Substitutions in a minibinder against a bacterial STAS/SEC14 domain-containing protein

Target sequence: MGKVAEPVAAYVRAPSFDELLKYVSQLNLPELDQFVFRVIALRARRRAPNLSKTETELLMRINQGPPPDIQQRFRKLNSKRKAEKITPDEHQELLALIDRIEQFDVERVKYLAELANLRGTSLKALMKELDIRPPAMA

Starting binder sequence: MSKEEKREIIERKYDESSDEYQEIIGDLEAFLDELDIKIEESIEKGDEKKAEKLERIKKIAQQKLVQVEVEHIILYLRYQRKLFLLD

Modelled complex:
Amino acid sequence: MGKVAEPVAAYVRAPSFDELLKYVSQLNLPELDQFVFRVIALRARRRAPNLSKTETELLMRINQGPPPDIQQRFRKLNSKRKAEKITPDEHQELLALIDRIEQFDVERVKYLAELANLRGTSLKALMKELDIRPPAMA
Amino acid sequence: MSKEEKREIIERKYDESSDEYQEIIGDLEAFLDELDIKIEESIEKGDEKKAEKLERIKKIAQQKLVQVEVEHIILYLRYQRKLFLLD
């Protein structure tokens, strides 16, 4: 409710939120993922302005997520597997992708544990605070 | 052995191990809760020395809780991978 009127100035004005979304929508998927990651990091710093650099770096790694190209390829091959259209070579690739995703998830949990120890909280409480759920292979 | 039989074995093994972790986590959480009560009581009585000792014990137990929670999540990740590879 209630958009703030855009400023009118004698020099270049700041873009509106909608104008920013138009530029962001033109990013390719890897660029968009990078942008989202940096926005999440920025938000985390503003919510806790007294965070140490170490906590900020941990939060960035925790929120990074698996590489999007690996996720896309996994979803494609898993869809082919469910449809019984996967080739033997594709099945070997799928097995390798599953291993890489598991390694990434284990590393993420280790960063979460380090942050939980720094904050003196349980892992469960930290994950609830960050709105993080354990991954599921569906 | 059928896929359904293999799945049941994997699920049973996971459930058994997960129950052990959940019991340890629950015990540590209860211990930490009791420590919080004792720390508060010590502060109210002005017993700074006891409160400080209890805070150190709490820190160790909290770090142990996090360690056990990590092991539990890793168990879950390996279980999910086994289910996926079965299909």
């Amino acid at each position: 409710m209630g958009k703030v009127a855009e400023p009118v100035a004698a020099y270049v004005r700041a873009p509106s939120f909608d104008e920013l979304l138009k530029y962001v929508s033109q990013l390719n998927l890897p660029e968009l993922d990078q942008f989202v990651f940096r926005v999440i990091a920025l938000r985390a710093r503003r919510r806790a302005p007294n965070l140490s650099k170490t906590e900020t770096e941990l939060l960035m790694r925790i929120n990074q997520g698996p590489p999007p190209d690996i996720q896309q390829r996994f979803r494609k091959l898993n869809s082919k597997r469910k449809a019984e259209k996967i080739t033997p070579d594709e099945h070997q690739e799928l097995l390798a992708l599953i291993d890489r995703i598991e390694q990434f998830d284990v590393e993420r949990v280790k960063y979460l544990a380090e942050l939980a120890n720094l904050r003196g909280t349980s892992l469960k409480a930290l994950m609830k605070e960050l709105d993080i759920r354990p991954p599921a292979m569906a | 052995m059928s896929k359904e039989e293999k799945r049941e074995i994997i699920e049973r093994k996971y459930d058994e191990s997960s129950d052990e972790y959940q019991e340890i986590i629950g015990d540590l959480e209860a211990f930490l809760d009791e420590l919080d009560i004792k720390i508060e009581e010590s502060i109210e009585k002005g017993d700074e020395k006891k409160a400080e000792k209890l805070e150190r014990i709490k820190k160790i137990a909290q770090q142990k809780l996090v360690q056990v929670e990590v092991e539990h999540i890793i168990l879950y990740l390996r279980y999910q991978r086994k289910l996926f590879l079965l299909d």

Every structure and outcome here is a model's prediction, and none has been measured in an experiment.

1. Q62M replaces Gln62, which sits on the starting binder's second helix and rests against the target's loop residues Gly120 and Thr121. Does the mutant gain or lose affinity? It gains predicted affinity and becomes the current lead. Met62 lies against the target's Thr121 and Ser122, and its flexible, nonpolar side chain may cover this loop with less cost in shed water than an amide pays.

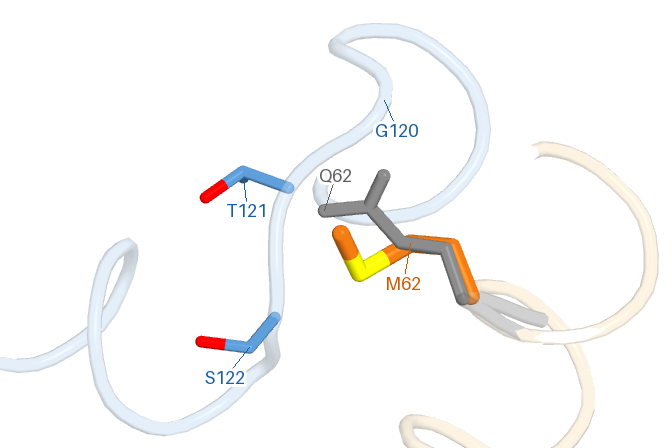
Q62M beside the target's Gly120, Thr121 and Ser122, with the old side chain in gray, the new one in orange and target residues in blue. Throughout, dashed lines are the polar contacts of just the one model drawn; the text follows the consensus of the predictions, so the two can differ.

2. K49R changes a second-helix lysine that has no lasting contact with the target. Is it likely to hurt the interaction? No, the predicted interaction stays about the same, and the current lead stands. Arg49 keeps the charge and is also out of contact. A backbone hydrogen bond appears between the binder's Asp87 and the target's Arg81, without evident benefit.

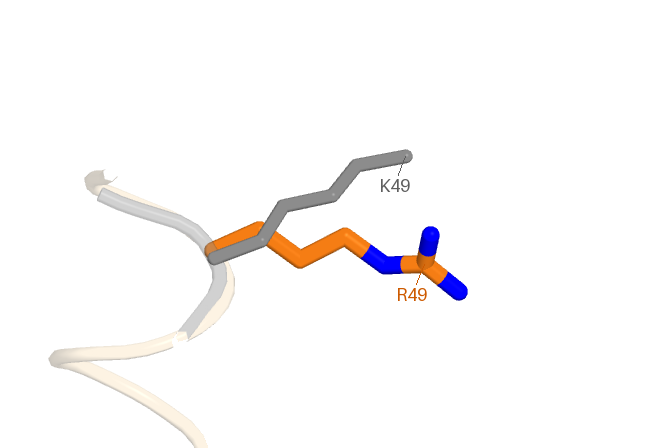
K49R, with no target residue near enough to draw.

3. L65T/L77V/R81S alters the second helix, where Leu65 touches the target's Ser122 and Leu77 meets its Asp105 and Pro135. The binder's Arg81 lies along the target's Ile98 and forms salt bridges with Asp99 and Glu102. What is the effect on affinity? Predicted affinity falls sharply, and the mutant is discarded. It cannot be placed reliably on the target. Shorter side chains and the lost charge could both contribute, but their effects cannot be separated.

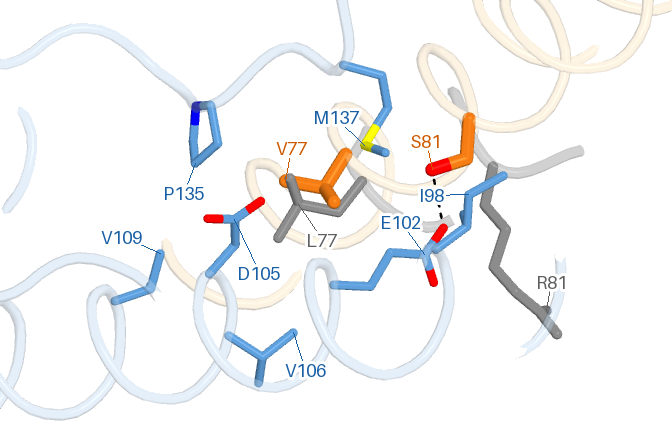
L77V and R81S near the target's Ile98, Glu102, Asp105 and Pro135.

4. R81H alone replaces the binder arginine that pairs with the target's Asp99 and Glu102. Would you keep this mutant or drop it? Drop it, as predicted binding suffers badly. His81 still touches the target's Ile98 and hydrogen-bonds to Glu102, but the salt bridges are gone, and the binder's Glu69 slips off the target's Ser122. Histidine is shorter and mostly neutral, so this acidic patch probably needs arginine's reach and charge.

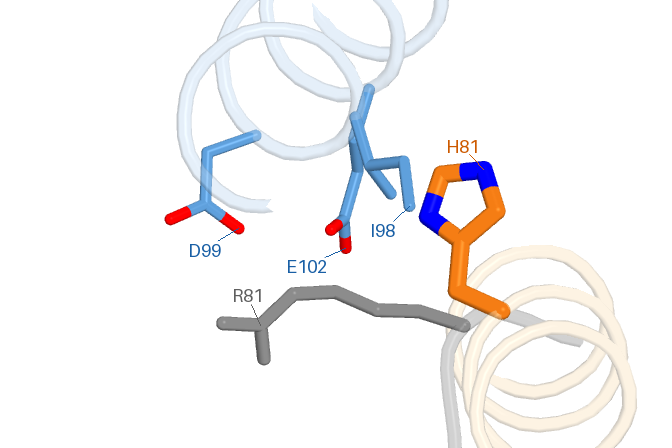
R81H with the target's Ile98, Asp99 and Glu102.

5. In Q63L/V66L/E69D, the outgoing Gln63 grazes the target's Asn117, and Val66 sits against its Ala113, Ala116 and Ser122. The binder's Glu69 lies on the target's Ser122 and Leu123 and hydrogen-bonds to the backbone of Leu123 and Lys124. Does affinity rise or fall? It is predicted to fall steeply, so the current lead stays. No dependable binding arrangement emerges. Leucine may crowd the alanines, or aspartate may fall short of the backbone, but neither is tested alone here.

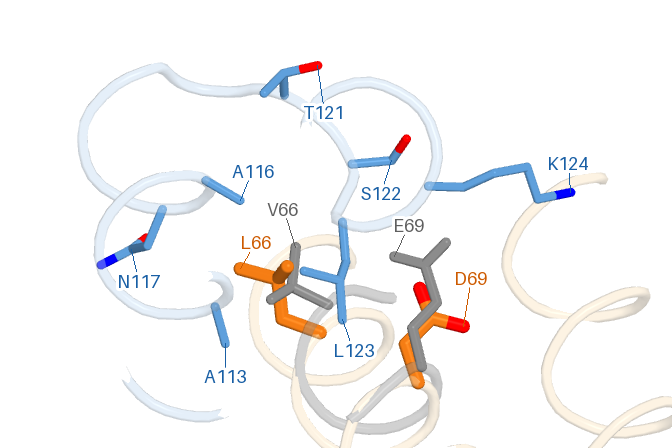
V66L and E69D near the target's Ala113, Ala116, Ser122, Leu123 and Lys124.

6. M62S/R81N/F84M replaces the binder's Met62, on the target's Thr121 and Ser122, and its salt-bridging Arg81. It also replaces Phe84, which nestles among the target's Phe74, Asn78, Arg81, Leu94, Ile98 and Met137. Is this likely to harm the interaction? Yes, the predicted harm is severe, and the mutant is set aside. Its position on the target is uncertain. Losing the arginine might suffice, given R81H, though the missing aromatic ring and smaller residue 62 may add to the damage.

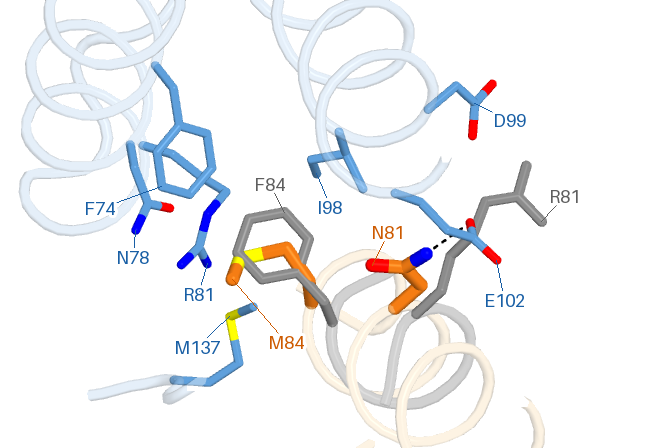
F84M and R81N near the target's Phe74, Asn78, Ile98, Asp99 and Glu102.

7. V66F/R81K/F84D changes the binder's valine beside the target's Ala113 and Ala116, its arginine at Asp99 and Glu102, and its phenylalanine near Phe74 and Leu94. How does affinity respond? Predicted affinity decreases greatly, leaving the current lead in place. The model finds no convincing complex. Phe66 may be too bulky, and Asp84 would bring charge into a largely nonpolar pocket. With those alongside it, the charge-preserving Lys81 cannot be judged.

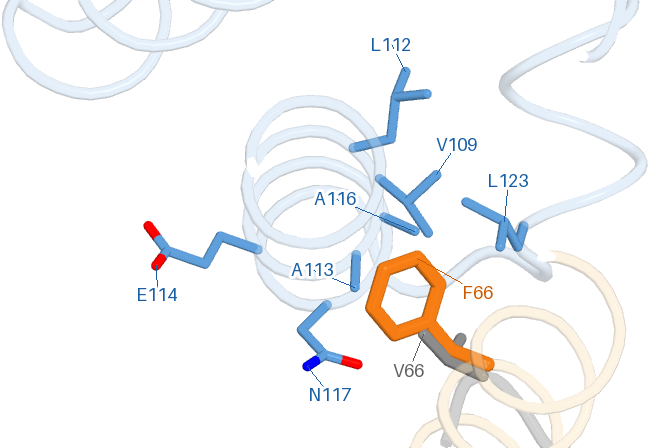
V66F laid onto the earlier design's pose, near the target's Val109, Ala113, Ala116 and Asn117.

8. I73K replaces a second-helix isoleucine that contacts the target's Val109, Leu123 and Met127. Is this one to keep or to drop? It is one to drop, with far weaker predicted binding. The mutant has no trustworthy placement on the target. The likely cause is that lysine's charge would be buried among hydrophobic side chains that cannot compensate it.

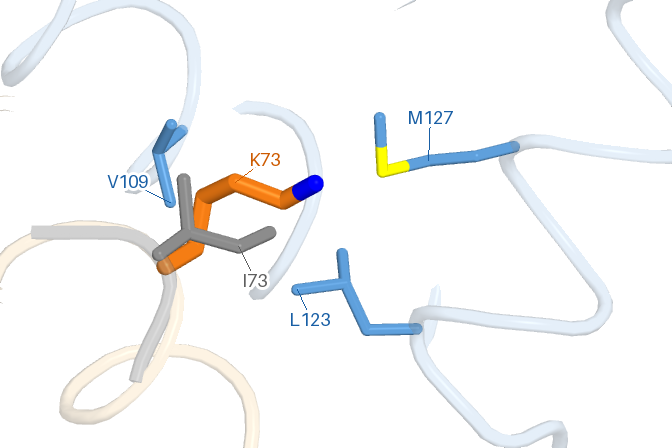
I73K with the target's Val109, Leu123 and Met127.

9. E69D, now by itself, changes the binder glutamate that hydrogen-bonds to the backbone of the target's Leu123 and Lys124. Is affinity gained or lost? The mutant loses predicted affinity and is not kept. Asp69 still touches the target's Leu123 but, probably because it is a carbon shorter, makes no such hydrogen bonds. The binder's Ile73 leaves the target's Leu123 and Met127, while its His72 and Tyr76 find the target's Met137, suggesting a shifted helix. The loss is milder than in Q63L/V66L/E69D, so the other substitutions probably mattered there.

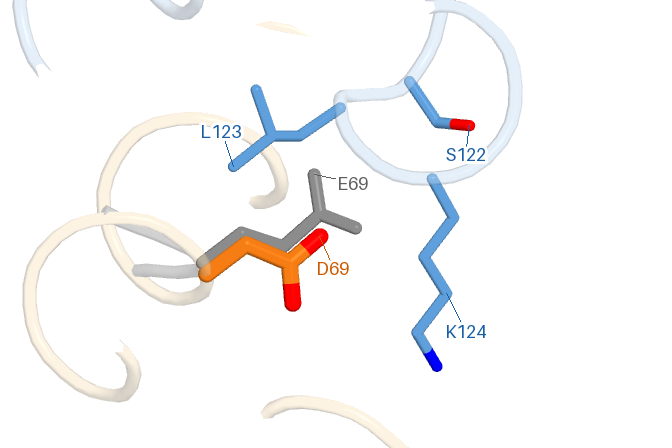
E69D with the target's Ser122, Leu123 and Lys124.

10. V66I adds a carbon to the binder valine facing the target's Ala113, Ala116 and Ser122. Might that hurt the interaction? No, it is predicted to stay much the same, and the current lead keeps Val66. Ile66 retains those neighbours and also reaches the target's Asn117. The site seems to accept a slightly larger beta-branched residue without rewarding it.

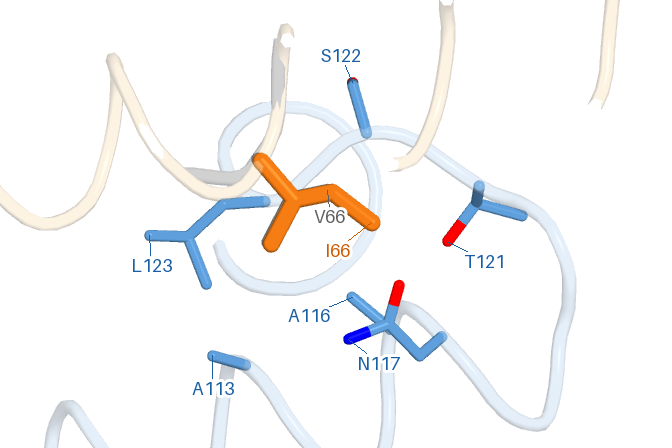
V66I near the target's Ala113, Ala116, Asn117 and Ser122.

11. V70A trims a second-helix valine that leans on the target's Val109. What does this do to affinity? Predicted affinity increases, and this mutant becomes the current lead. Ala70 only brushes the target's Val109, Ala113 and Leu123. However, the binder's Ile74 now meets Val109, its Arg81 lies against Glu102, and its Asp87 makes a backbone hydrogen bond with the target's Arg81, while its Leu65 and Glu69 come away from Ser122. A smaller side chain may let the helix settle more favorably.

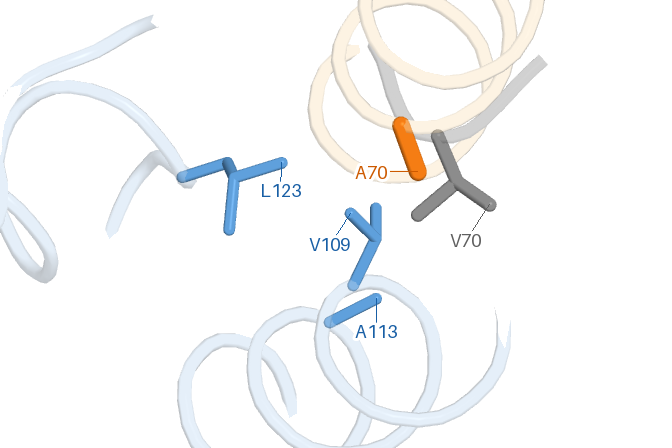
V70A with the target's Val109, Ala113 and Leu123.

12. Y14F/M62T/I74F changes the binder's first-helix Tyr14, which skims the target's Met137, along with Met62, on Thr121 and Ser122, and Ile74, on Val106 and Val109. Should the mutant be kept or dropped? It should be dropped, since predicted binding weakens. Phe14 has no lasting contact, Thr62 touches only the target's Thr121, and Phe74 keeps the same partners. The binder's Leu65 returns to Ser122, but its Arg78 loses a salt bridge to the target's Glu102. Thinner coverage of the loop or a bulkier residue 74 could be responsible.

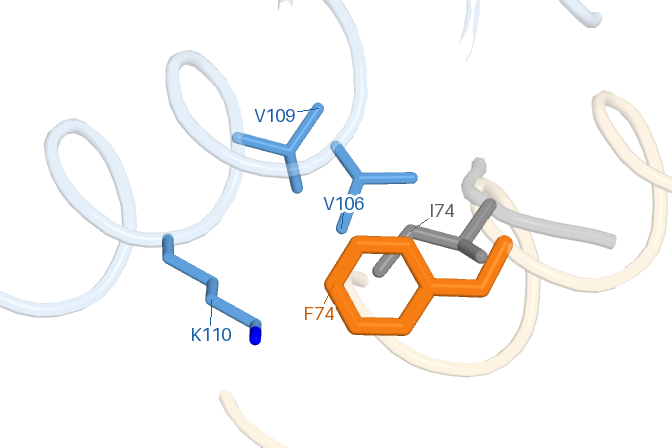
I74F with the target's Val106, Val109 and Lys110.

13. R78H/Q80D/L85I falls late in the second helix, where Arg78 pairs with the target's Glu102, Gln80 has no regular partner, and Leu85 lightly touches the target's Leu95 and Ile98. Does this mutant gain or lose affinity? It gains predicted affinity and takes over as the current lead. His78 only grazes Glu102, Asp80 stays free, and Ile85 settles against Leu95. The binder's Tyr14 and Phe84 also gain contact with the target's Met137 and Leu94, respectively. Better nonpolar packing may explain the gain, though no single substitution can be credited. The binder's Arg78 salt bridge appears dispensable.

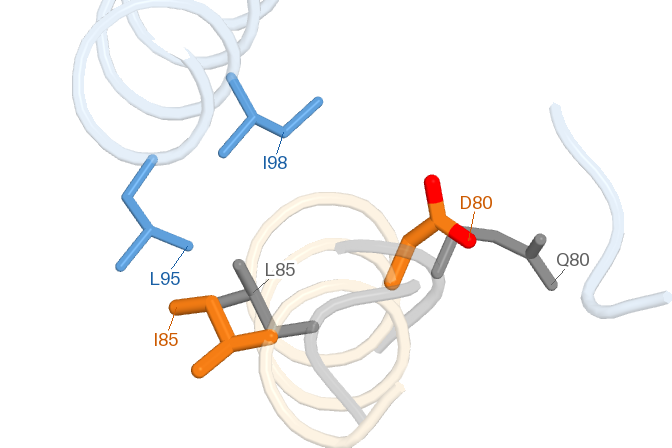
L85I and Q80D, shown with the target's Leu95 and Ile98.

14. I37R/K49R/K53E changes the binder's Ile37 in the first helix and Lys49 and Lys53 in the second, none in sustained contact with the target. Is the interaction likely to suffer? No, the prediction is essentially unchanged, as is the current lead. The new side chains also stay clear of the target, which probably explains why their charges matter little. The binder's Val66 loses touch with the target's Asn117 at no apparent cost.

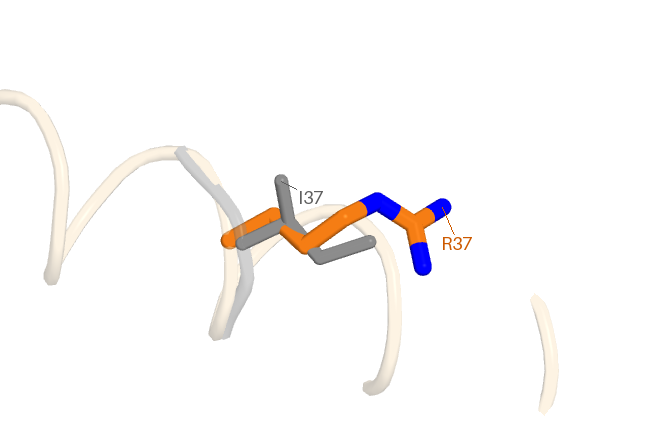
I37R, with no target residue within drawing range.

15. R56A removes a long, charged side chain from the second helix, where it has no consistent target partner. How is affinity affected? There is no discernible effect on predicted affinity, and the substitution is not carried forward. Ala56 is likewise out of contact, and alanine generally fits well in a helix.

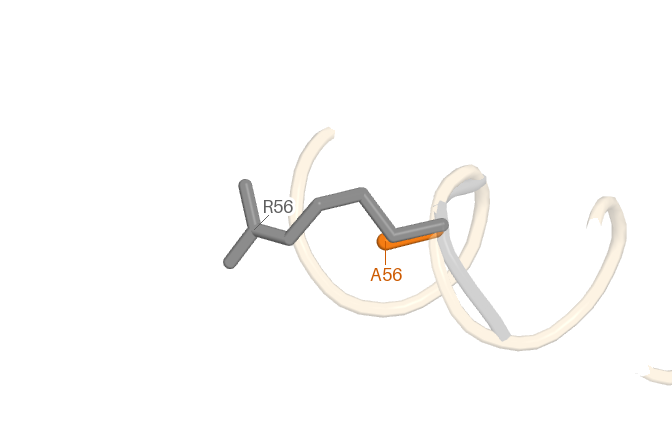
R56A, with the old binder laid onto the new pose and no target residue close enough to show.

16. E52N swaps an acid for an amide at a second-helix position that does not engage the target. Would you keep it or drop it? Either would do, as predicted binding hardly shifts, so the current lead retains Glu52. Asn52 finds no target partner either, which is probably why the lost charge makes little difference.

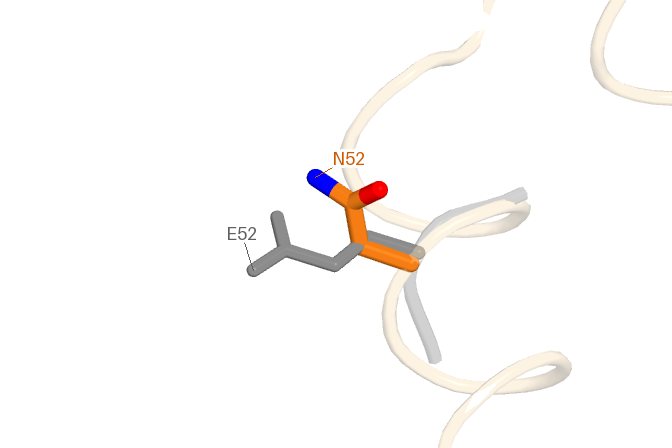
E52N, with no target residue nearby to draw.

The best design overall is the mutant from trial 13, carrying Q62M/V70A/R78H/Q80D/L85I. Its interface is modelled with confidence, and it is predicted to bind far better than the starting design.

Final binder sequence: MSKEEKREIIERKYDESSDEYQEIIGDLEAFLDELDIKIEESIEKGDEKKAEKLERIKKIAMQKLVQVEAEHIILYLHYDRKLFILD

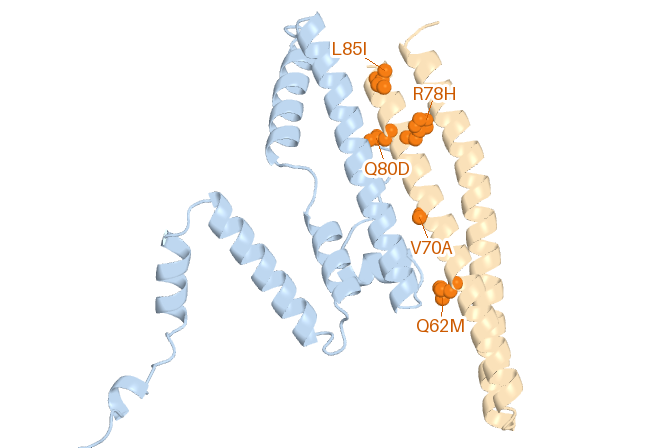
The whole final complex, with the target in pale blue, the binder in pale orange and side chains that differ from the start as orange spheres.

For this target, the predictions favor a long helix with a nonpolar middle and well-placed charges on either side. Single substitutions support a hydrophobic Ile73 against the target's Val109, Leu123 and Met127, a full-length Glu69 reaching the backbone of its Leu123 and Lys124, and the binder's Arg81 at its acidic Asp99 and Glu102. They also favor methionine over glutamine at binder position 62, alanine over valine at 70, and valine or isoleucine equally at 66.

Other preferences rest on modelled contacts and combined substitutions. The binder's Phe84 supplies an aromatic ring near the target's Phe74, Leu94 and Ile98, and its Ile74, Leu77 and Ile85 add aliphatic packing around Val106, Val109 and Leu95. Its Tyr14, Tyr76 and Leu83 cover the target's Met137, while its Glu29 pairs with the target's Lys124.

The predictions argue against putting a charge at binder position 73, shortening Glu69 or giving up the binder's Arg81, and more tentatively against much extra bulk at 66 or a nonaromatic residue at 84. The substitutions tried away from the interface, at binder positions 37, 49, 52, 53 and 56, offer no predicted gain.